Engineer: A light-chain tryptophan rests against a nonpolar patch of our target, the enamine deaminase RidA, in this antibody Fv design.

The target sequence is: MTVQHFTPDGMLQPTPYHHVAVGTGAKHVHVSGQIARRADGTPVAPGDLSGQVAQALRNTSVGLTGAGASFADVLRLTFYVTRWSPEKIGDFMAGVESVADEIGLRLPMPPASLIGVDHLFEPDVLVEVEATALLDG

The starting design is: VH: QVQLVQSGAEVKKPGSSVKVSCKASGYTFTKYVTHWVRQAPGQGLEWMGEIDLEEDTIDYNQRFKGRVTITADESTSTAYMELSSLRSEDTAVYYCARSKHYYAGLLDIWGQGTLVTVSS VL: DIVMTQTPLSLSVTPGQPASISCRSSQSVLLAWGYYSLHWYLQKPGQSPQLLIYERSRRASGVPDRFSGSGSGTDFTLKISRVEAEDVGVYYCMQYLQNQRTFGQGTKLEIK

In silico complex, binder last:
């Protein structure tokens, strides 16, 4: 057992993510921030937060798989969303749900943060996803 | 398609037990939480408990003080609710309903209901 | 426990007129990331409850746009802009936070 995800009593519930991940292993996997771009650089889902979340997670899945990992091995996800407001949570989660089965992302997600930012590095980019995972030695 | 089908109406005597079944179809049973909610005649809705097979948890409404037992059989995609030590005020329609476990409370699909009548 | 209080408990409306139902929680039902664990159900006569509004303001599939939900903090409102005969039934608000799962008492809507 490499990584466990759980939520101890006394923490806010329910949430779309577990609050705690505990892992034991020798191999650290870091996937760079992923945005809604195809491998050739073509933008995906301009102006569409749900579509961009789905594509950014697909790209994250490609990175994990390339390292021999999956979302079950993830210790932490971080989402950066431009001009975040609470009204966007429905569209954000629709994006997650639309791709979760495809990429093997179990819900509730691994421990996650959502951080509102003013800008990401390209004007059309609405969301960026970082992931860290742990594999057995 | 996506549905919850419950067992039929029952008439029970005070002090006995009843076990209501709820068969899921059209979706992956273990990916959803199954809830039990009851409604006494002319009354509102009362949550009884839930079972989450993916998280391996069962939660109960404390108002039933251990009289309710919720179980499930993954091989048949069926949830069960057993209520023991029946009283006349347990006469109600018993519903099962599902939610996604990260939105536990969003009861998007409901069973047809099972009338349980407790009378001497 | 979180108590959900609905007002009014009964409402009689002339067809075509608006209706408004209030739901007040005894404490905030705000979840992480701005999500409200506040939902509305309609139980039509002789039927199982059905999901109407979720996450405070989002309409469930197939729900007409004359239904809308709003609110913040502890005060939430379901509005029907133009009541039709098919809207008859009992409306329940519901929350699901901190292992507490409670419905409001229900609001019976009737046609005058």
């Amino acid at each position: 057992m490499t990584v466990q995800h759980f939520t101890p009593d006394g923490m806010l519930q329910p949430t779309p993510y577990h609050h705690v991940a505990v892992g034991t292993g020798a191999k650290h996997v870091h996937v760079s921030g992923q945005i809604a771009r195809r491998a050739d650089g073509t933008p995906v889902a301009p102006g569409d937060l749900s579509g961009q979340v789905a594509q950014a997670l697909r790209n994250t899945s490609v990175g994990l798989t390339g390292a021999g990992a999956s979302f079950a091995d993830v210790l932490r996800l971080t989402f950066y969303v431009t001009r975040w407001s609470p009204e966007k949570i429905g569209d954000f989660m629709a994006g997650v749900e639309s791709v979760a089965d495809e990429i093997g992302l179990r819900l509730p997600m691994p421990p996650a943060s959502l951080i509102g930012v003013d800008h990401l590095f390209e004007p059309d980019v609405l969301v960026e996803v970082e992931a860290t995972a742990l594999l057995d030695g | 398609q996506v549905q919850l089908v419950q067992s039929g109406a029952e008439v029970k005597k005070p002090g006995s037990s009843v076990k209501v079944s709820c068969k899921a179809s059209g979706y992956t049973f273990t990916k959803y939480v199954t809830h039990w909610v009851r409604q006494a005649p002319g009354q509102g809705l009362e949550w009884m408990g839930e079972i989450d097979l993916e998280e391996d948890t069962i939660d109960y409404n404390q108002r039933f003080k251990g009289r309710v037992t919720i179980t499930a059989d993954e091989s048949t995609s069926t949830a069960y609710m057993e209520l023991s030590s029946l009283r006349s005020e347990d006469t109600a329609v018993y519903y099962c309903a599902r939610s996604k476990h990260y939105y536990a409370g969003l009861l998007d699909i409901w069973g047809q209901g099972t009338l349980v009548t407790v009378s001497s | 426990d979180i108590v959900m209080t609905q007002t009014p408990l009964s409402l009689s409306v002339t067809p075509g007129q608006p209706a408004s139902i209030s739901c007040r929680s005894s404490q905030s039902v705000l979840l992480a990331w701005g999500y409200y664990s506040l939902h509305w159900y309609l139980q039509k006569p002789g039927q199982s409850p059905q999901l109407l509004i979720y996450e405070r303001s989002r309409r469930a599939s197939g729900v007409p746009d004359r239904f809308s939900g709003s609110g913040s903090g502890t005060d939430f409102t379901l509005k029907i802009s133009r009541v039709e005969a098919e809207d008859v039934g009992v409306y329940y608000c519901m929350q699901y936070l901190q292992n507490q799962r409670t419905f409001g008492q229900g609001t019976k809507l009737e046609i005058k």

Analyst: Every structure and binding outcome here is a computer prediction, not a measurement. Numbering runs sequentially along each chain, without an antibody scheme. Each mutant is compared with the parent sequence, the best design so far, which changes only when a mutant improves on it.

Engineer: What does light-chain Trp33Leu+Arg58Tyr do? Trp33 lies among target residues including Pro16, Tyr17, Ile89, Phe92 and Leu114, while Arg58 meets target Gly90.

Analyst: It is expected to be a far weaker binder. No reliable bound arrangement emerges. Leucine probably fills the tryptophan's space poorly, though this mutant cannot separate the two mutations.

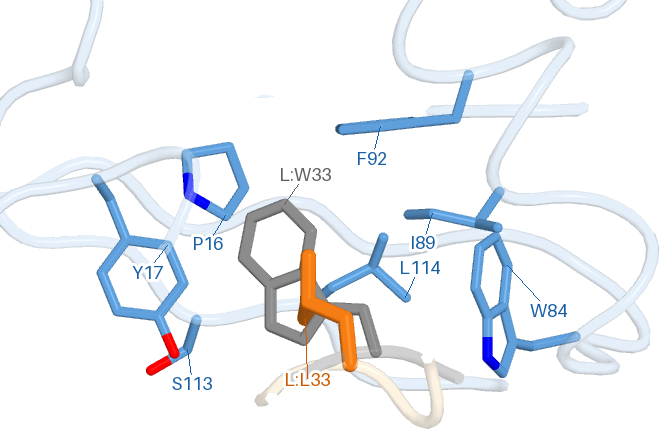
Light-chain Trp33Leu near target Pro16, Tyr17, Ile89 and Phe92, with the old side chain gray, the new one orange and target residues blue. Dashes in these pictures mark polar contacts in a single prediction; a bond that most other predictions lack is treated as absent in the text.

Engineer: And heavy-chain Glu55Trp+Ala104Phe with light-chain Trp33Arg, in that same patch? Heavy-chain Glu55 hydrogen-bonds to target His18 and forms a salt bridge with target Arg106; Ala104 grazes target Pro14.

Analyst: A far weaker binder is expected, with no dependable placement. Putting a charge in nonpolar surroundings and removing a salt bridge could both contribute.

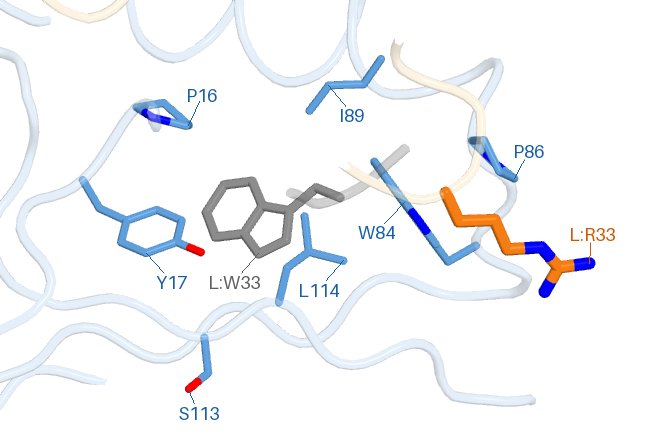
Light-chain Trp33Arg, overlaid on the earlier design's pose, near target Pro16, Tyr17 and Ile89.

Engineer: What about heavy-chain Glu54Tyr with light-chain Trp33Val+Glu55His? Besides the tryptophan's contacts, this involves Glu54's salt bridge and backbone hydrogen bond with target Arg106, and light-chain Glu55's faint contact with target Ile89 and Gly90.

Analyst: This too is expected to bind far more weakly, and its position is uncertain. Valine may be too small to replace the indole ring, but the other mutations may share the blame.

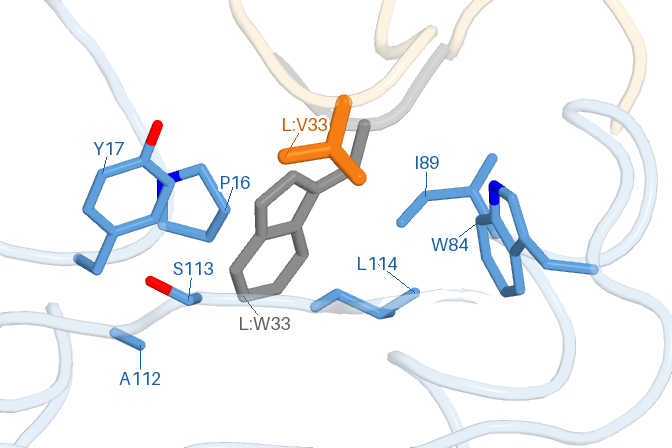
Light-chain Trp33Val near target Pro16, Tyr17, Ile89 and Leu114.

Engineer: Light-chain Tyr96, in CDR-L3, only brushes target Pro14. How does Tyr96Ser fare?

Analyst: Predicted binding is about the same, so the parent sequence stays. Serine also brushes Pro14, suggesting the ring adds little. Elsewhere, heavy-chain Lys100 loses its salt bridge with target Glu97, and heavy-chain His101 its hydrogen bond to target Leu107.

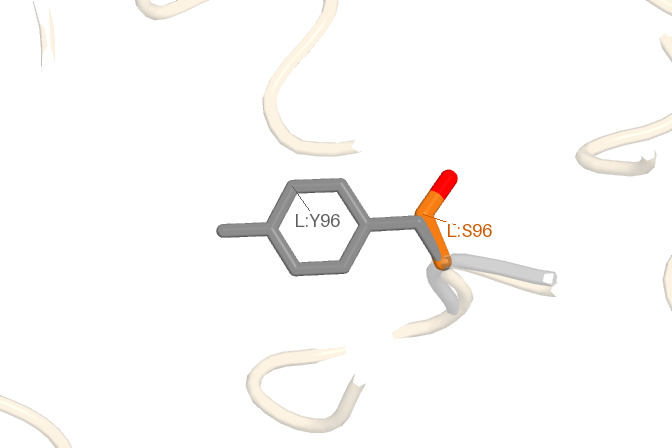
Light-chain Tyr96Ser, with no target residue close enough to draw.

Engineer: Light-chain Ala32, in CDR-L1, sits against target Tyr17. What happens with Ala32Pro?

Analyst: It is expected to be a stronger binder and becomes the parent sequence. Proline contacts target Leu12 and Thr15 instead, while heavy-chain Tyr102 leaves target Met93. The proline ring offers nonpolar surface and restricts the backbone, which may steady the loop beside light-chain Trp33.

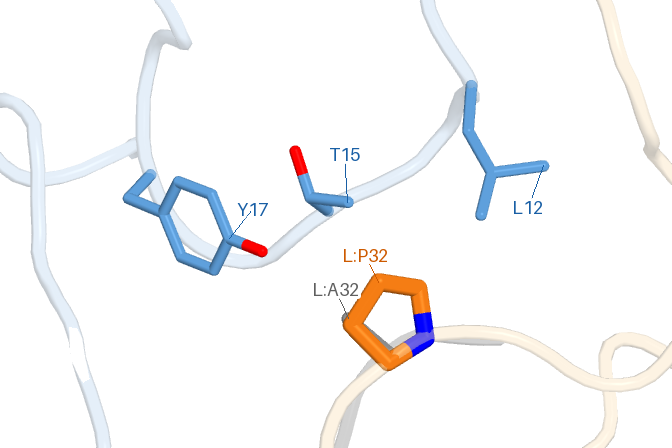
Light-chain Ala32Pro with target Leu12, Thr15 and Tyr17.

Engineer: And heavy-chain Tyr103Lys, in CDR-H3? That tyrosine now only skims target Met93 and Glu97.

Analyst: Expected binding hardly changes, and the mutation is dropped. Lysine forms a salt bridge with Glu97, while heavy-chain Glu54 loses its backbone hydrogen bond to target Arg106. The new charge pair may only just repay the cost of shedding water.

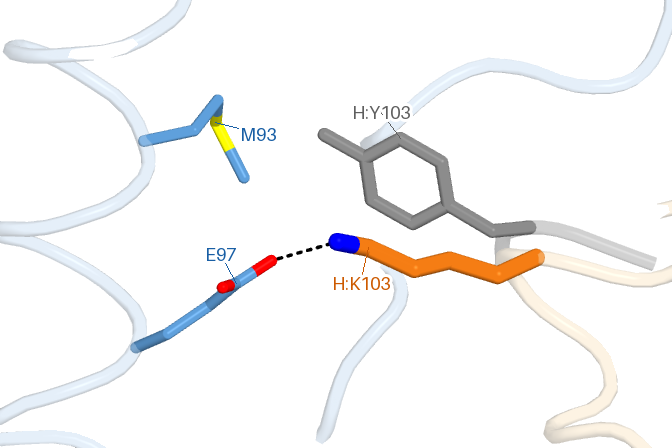
Heavy-chain Tyr103Lys with target Met93 and Glu97.

Engineer: Light-chain Gly34 makes marginal contact with target Pro86 and Ile89. What does Gly34Asp give?

Analyst: A weaker binder is predicted, even though aspartate settles against Pro86. A carboxylate may be poorly suited to that nonpolar ring, or the loop may need glycine's flexibility.

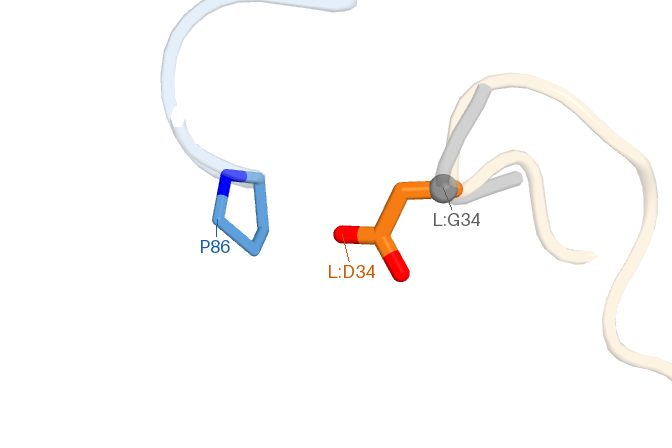
Light-chain Gly34Asp beside target Pro86.

Engineer: How about heavy-chain Tyr103Ile with light-chain Leu31Tyr? Tyr103 skims target Met93 and Glu97, and Leu31 rests on target Leu12 and Pro14.

Analyst: The mutant is expected to be a weaker binder. Its placement is too uncertain to assign contacts. Tyrosine may be too bulky against that target loop, but neither mutation is tested alone.

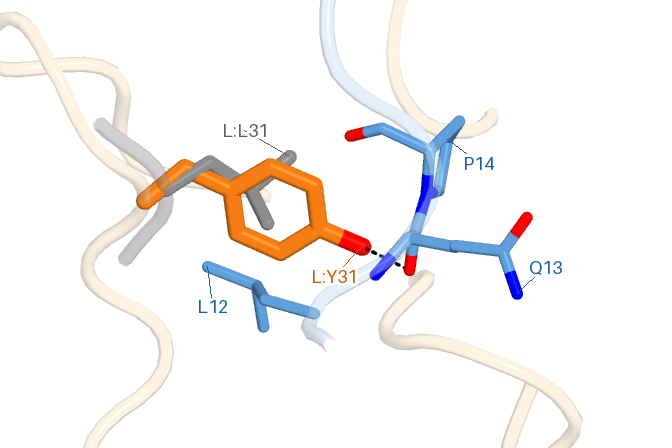
Light-chain Leu31Tyr with target Leu12, Gln13 and Pro14.

Engineer: Heavy-chain His101 leans on target Leu107 and hydrogen-bonds to its backbone. What of His101Thr?

Analyst: It is expected to be a comparable binder and is not kept. Threonine gives up the packing but retains the hydrogen bond, so the histidine ring appears dispensable.

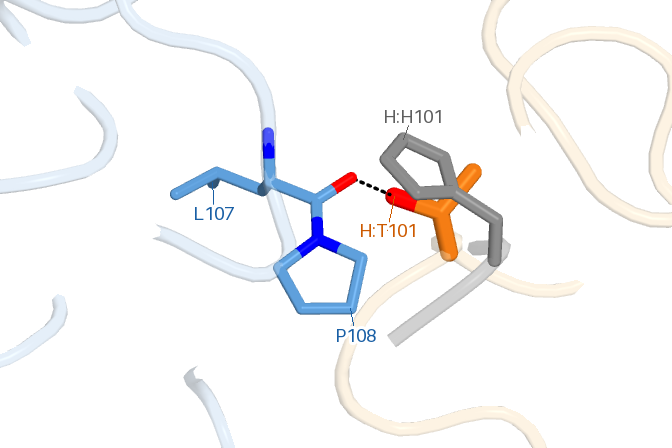
Heavy-chain His101Thr with target Leu107 and Pro108.

Engineer: What does light-chain Pro32Leu+Tyr96Lys+Gln98Leu do? Pro32 contacts target Leu12 and Thr15, and Tyr96 now rests on target Pro14. Gln98 touches target Leu12 and shares a backbone-to-backbone hydrogen bond with target Gln13.

Analyst: The prediction is a far weaker binder, with no trustworthy bound structure. Losing proline's rigidity or placing a charge near Pro14 might matter, but the effects cannot be untangled.

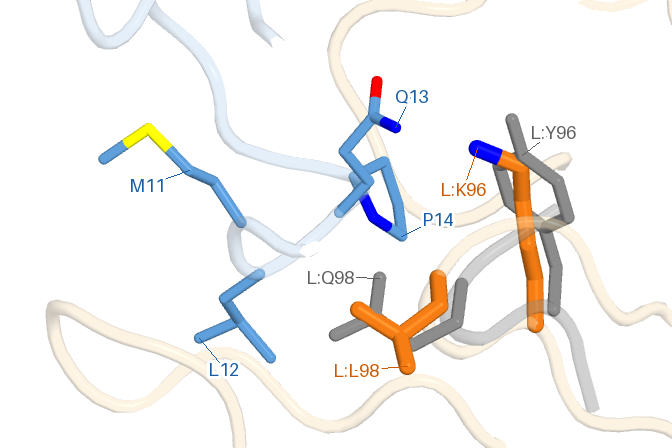
Light-chain Tyr96Lys+Gln98Leu with target Met11, Leu12, Gln13 and Pro14.

Engineer: And light-chain Tyr96Gly+Leu97Ile+Gln98Asn? Tyr96 and Gln98 start with those same contacts, and Leu97 grazes target Leu12, Gln13 and Pro14.

Analyst: This one is expected to be a stronger binder, and all three mutations enter the parent sequence. Asn98 keeps the backbone pairing and adds a hydrogen bond to the backbone of target Gln13. Gly96 and Ile97 touch the target only lightly, and heavy-chain Tyr102 gains contact with target Pro16. The shorter amide may be better placed for bonding, though no single mutation can take the credit.

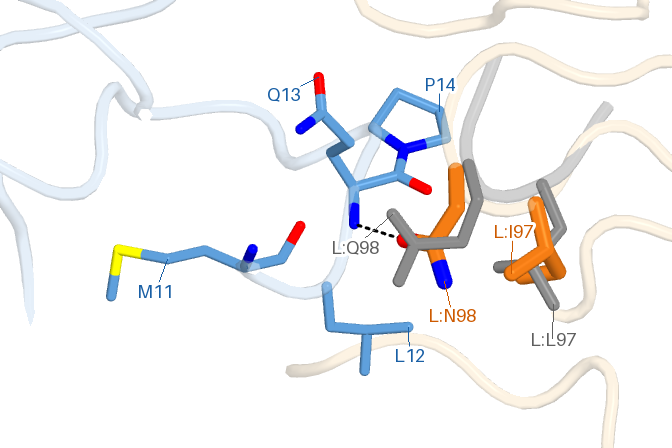
Light-chain Leu97Ile+Gln98Asn with target Met11, Leu12, Gln13 and Pro14.

Engineer: Light-chain Tyr35 lies against target Pro16 and Ile89. How does Tyr35Thr compare?

Analyst: It is expected to bind more weakly. Threonine keeps Ile89 but loses Pro16, and heavy-chain Tyr102 loses Pro16 too, although heavy-chain Tyr103 gains contact with target Glu97. Spanning the target's loop and helix probably takes a larger side chain.

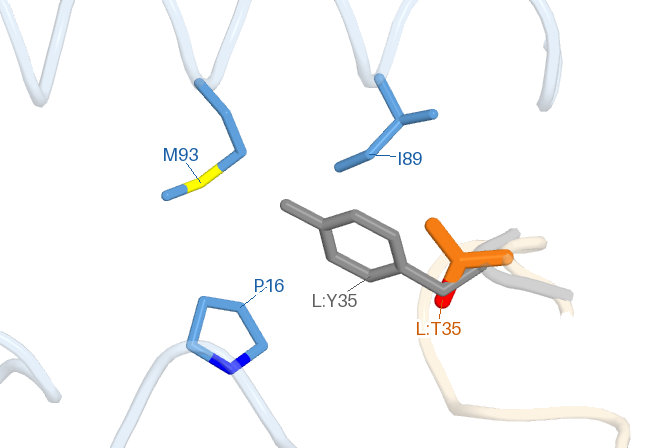
Light-chain Tyr35Thr with target Pro16, Ile89 and Met93.

Engineer: What about light-chain Tyr35Phe, at that same spot, with heavy-chain Tyr103Leu, where the tyrosine skims target Met93 and Glu97?

Analyst: A stronger binder is expected, and both mutations carry forward. Phe35 holds target Pro16 and Ile89 and adds Met93, while Leu103 makes no lasting target contact. A ring without a hydroxyl plausibly suits these nonpolar neighbours, but either mutation could supply the gain.

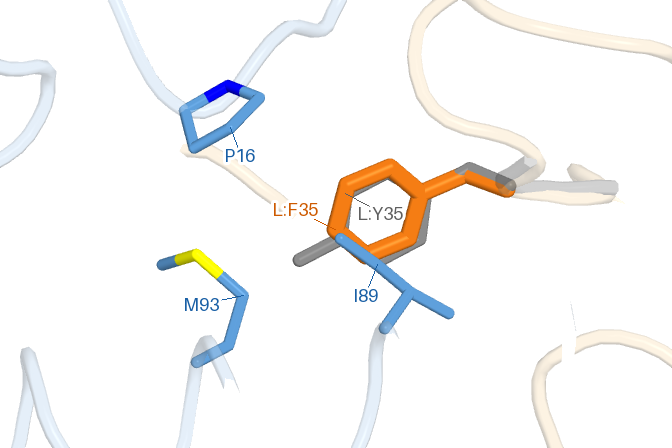
Light-chain Tyr35Phe with target Pro16, Ile89 and Met93.

Engineer: Heavy-chain His101 now rests on target Pro108. What does His101Lys do?

Analyst: It is predicted to be a stronger binder and becomes the parent sequence. Lysine also rests on Pro108, while heavy-chain Glu54 loses its salt bridge with target Arg106 and heavy-chain Tyr102 leaves target Leu107. These contacts do not explain the improvement.

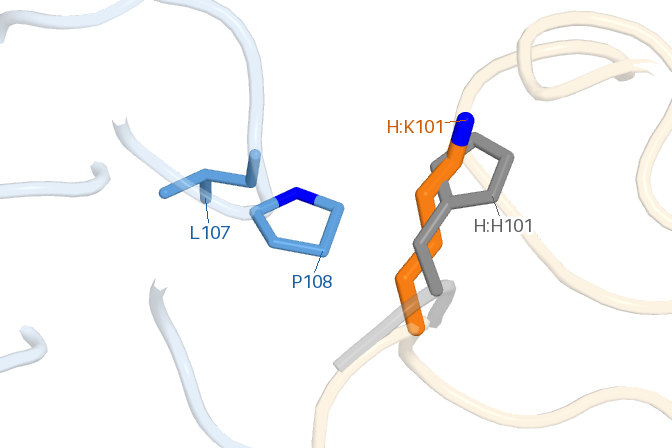
Heavy-chain His101Lys with target Leu107 and Pro108.

Engineer: Heavy-chain Tyr102 contacts target Thr15, Pro16, Met93 and Glu97, and hydrogen-bonds to that glutamate. What happens with Tyr102Leu?

Analyst: The expectation is a weaker binder. Leucine picks up target Leu107 and Pro108 but loses Thr15 and the hydrogen bond, and light-chain Leu31 slips off target Gln13. Extra nonpolar contact apparently cannot replace a ring bearing a hydroxyl.

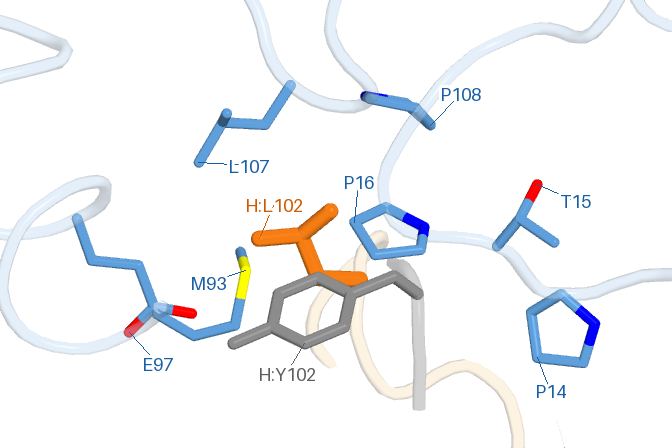
Heavy-chain Tyr102Leu among target Thr15, Pro16, Met93, Glu97, Leu107 and Pro108.

Engineer: And heavy-chain Tyr102His, replacing that same tyrosine, with light-chain Leu31Gly? Leu31 covers target Leu12, Gln13 and Pro14.

Analyst: This is expected to be a far weaker binder. Histidine still bonds to target Glu97 and reaches Leu107 and Pro108, but loses Thr15, Pro16 and Met93. Glycine merely grazes target Leu12, which light-chain Pro32 also releases, and heavy-chain Lys101 leaves Pro108. Regained contacts at heavy-chain Glu54 and light-chain Arg58 do not compensate. Both mutations probably loosen the hold on the target's loop from Leu12 to Pro16.

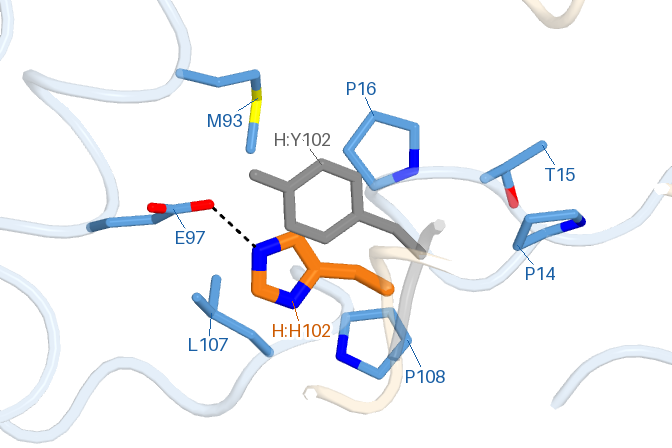
Heavy-chain Tyr102His among target Thr15, Pro16, Met93, Glu97, Leu107 and Pro108.

Engineer: What about light-chain Trp33Leu alone? The tryptophan now contacts target Pro16, Tyr17, Phe79, Ile89, Phe92, Met109, Ala112, Ser113 and Leu114.

Analyst: A far weaker binder is predicted. Leucine reaches only Pro16, Tyr17, Ile89 and Leu114. With the mutation isolated, the likely lesson is that being nonpolar is insufficient: this pocket seems to need the indole's size and shape.

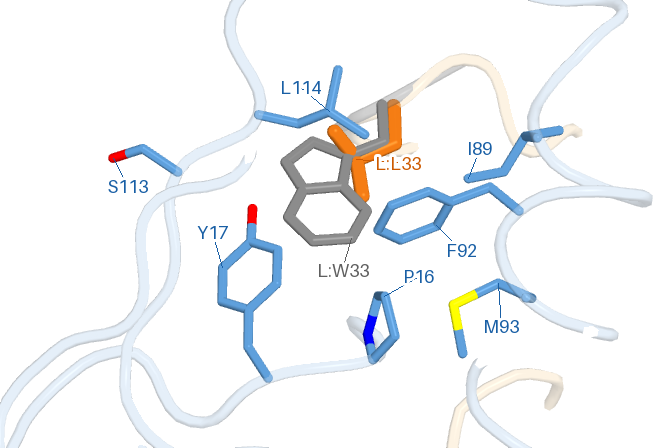
Light-chain Trp33Leu among target Pro16, Tyr17, Ile89, Phe92 and Leu114.

Engineer: Which design comes out best overall?

Analyst: The one with heavy-chain His101Lys+Tyr103Leu and light-chain Ala32Pro+Tyr35Phe+Tyr96Gly+Leu97Ile+Gln98Asn. It is expected to be a far stronger binder than the starting design, and its interface is modelled with confidence.

Its sequence is: VH: QVQLVQSGAEVKKPGSSVKVSCKASGYTFTKYVTHWVRQAPGQGLEWMGEIDLEEDTIDYNQRFKGRVTITADESTSTAYMELSSLRSEDTAVYYCARSKKYLAGLLDIWGQGTLVTVSS VL: DIVMTQTPLSLSVTPGQPASISCRSSQSVLLPWGFYSLHWYLQKPGQSPQLLIYERSRRASGVPDRFSGSGSGTDFTLKISRVEAEDVGVYYCMQGINNQRTFGQGTKLEIK

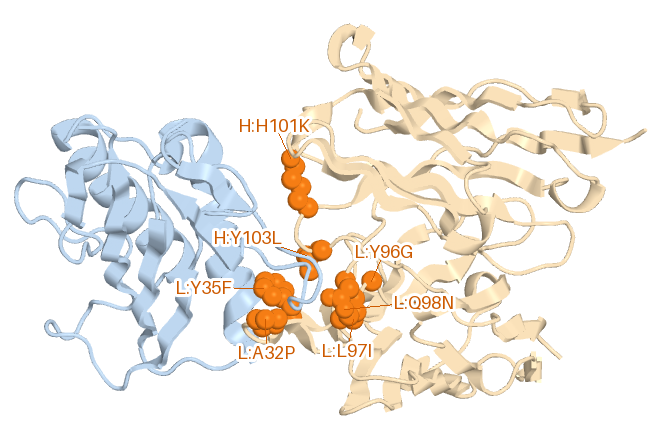
The whole final complex, with the target pale blue, the binder pale orange and side chains that differ from the start as orange spheres.

Engineer: So what does this target want from a binder?

Analyst: The predictions favor, above all, tryptophan at light-chain 33, filling the pocket around target Tyr17, Phe92 and Leu114. Around it on the light chain, they favor proline at 32, glycine over aspartate at 34, and an aromatic ring at 35. Light-chain Leu31 and Asn98 hold the target loop around Gln13 through nonpolar contact and backbone hydrogen bonds, though their support comes only from combined mutations.

On the heavy chain, they favor tyrosine at 102, which combines packing with a hydrogen bond to target Glu97, and lysine at 101, for unclear reasons. Heavy-chain Lys31, Glu55 and Lys100 pair with target Asp101, Arg106 and Glu97 respectively, but none is tested alone. Heavy-chain 103 and light-chain 96 appear tolerant.

The predictions argue against replacing light-chain Trp33, trading the rings at light-chain 35 or heavy-chain 102 for smaller side chains, and assuming that an added contact or salt bridge will improve a design.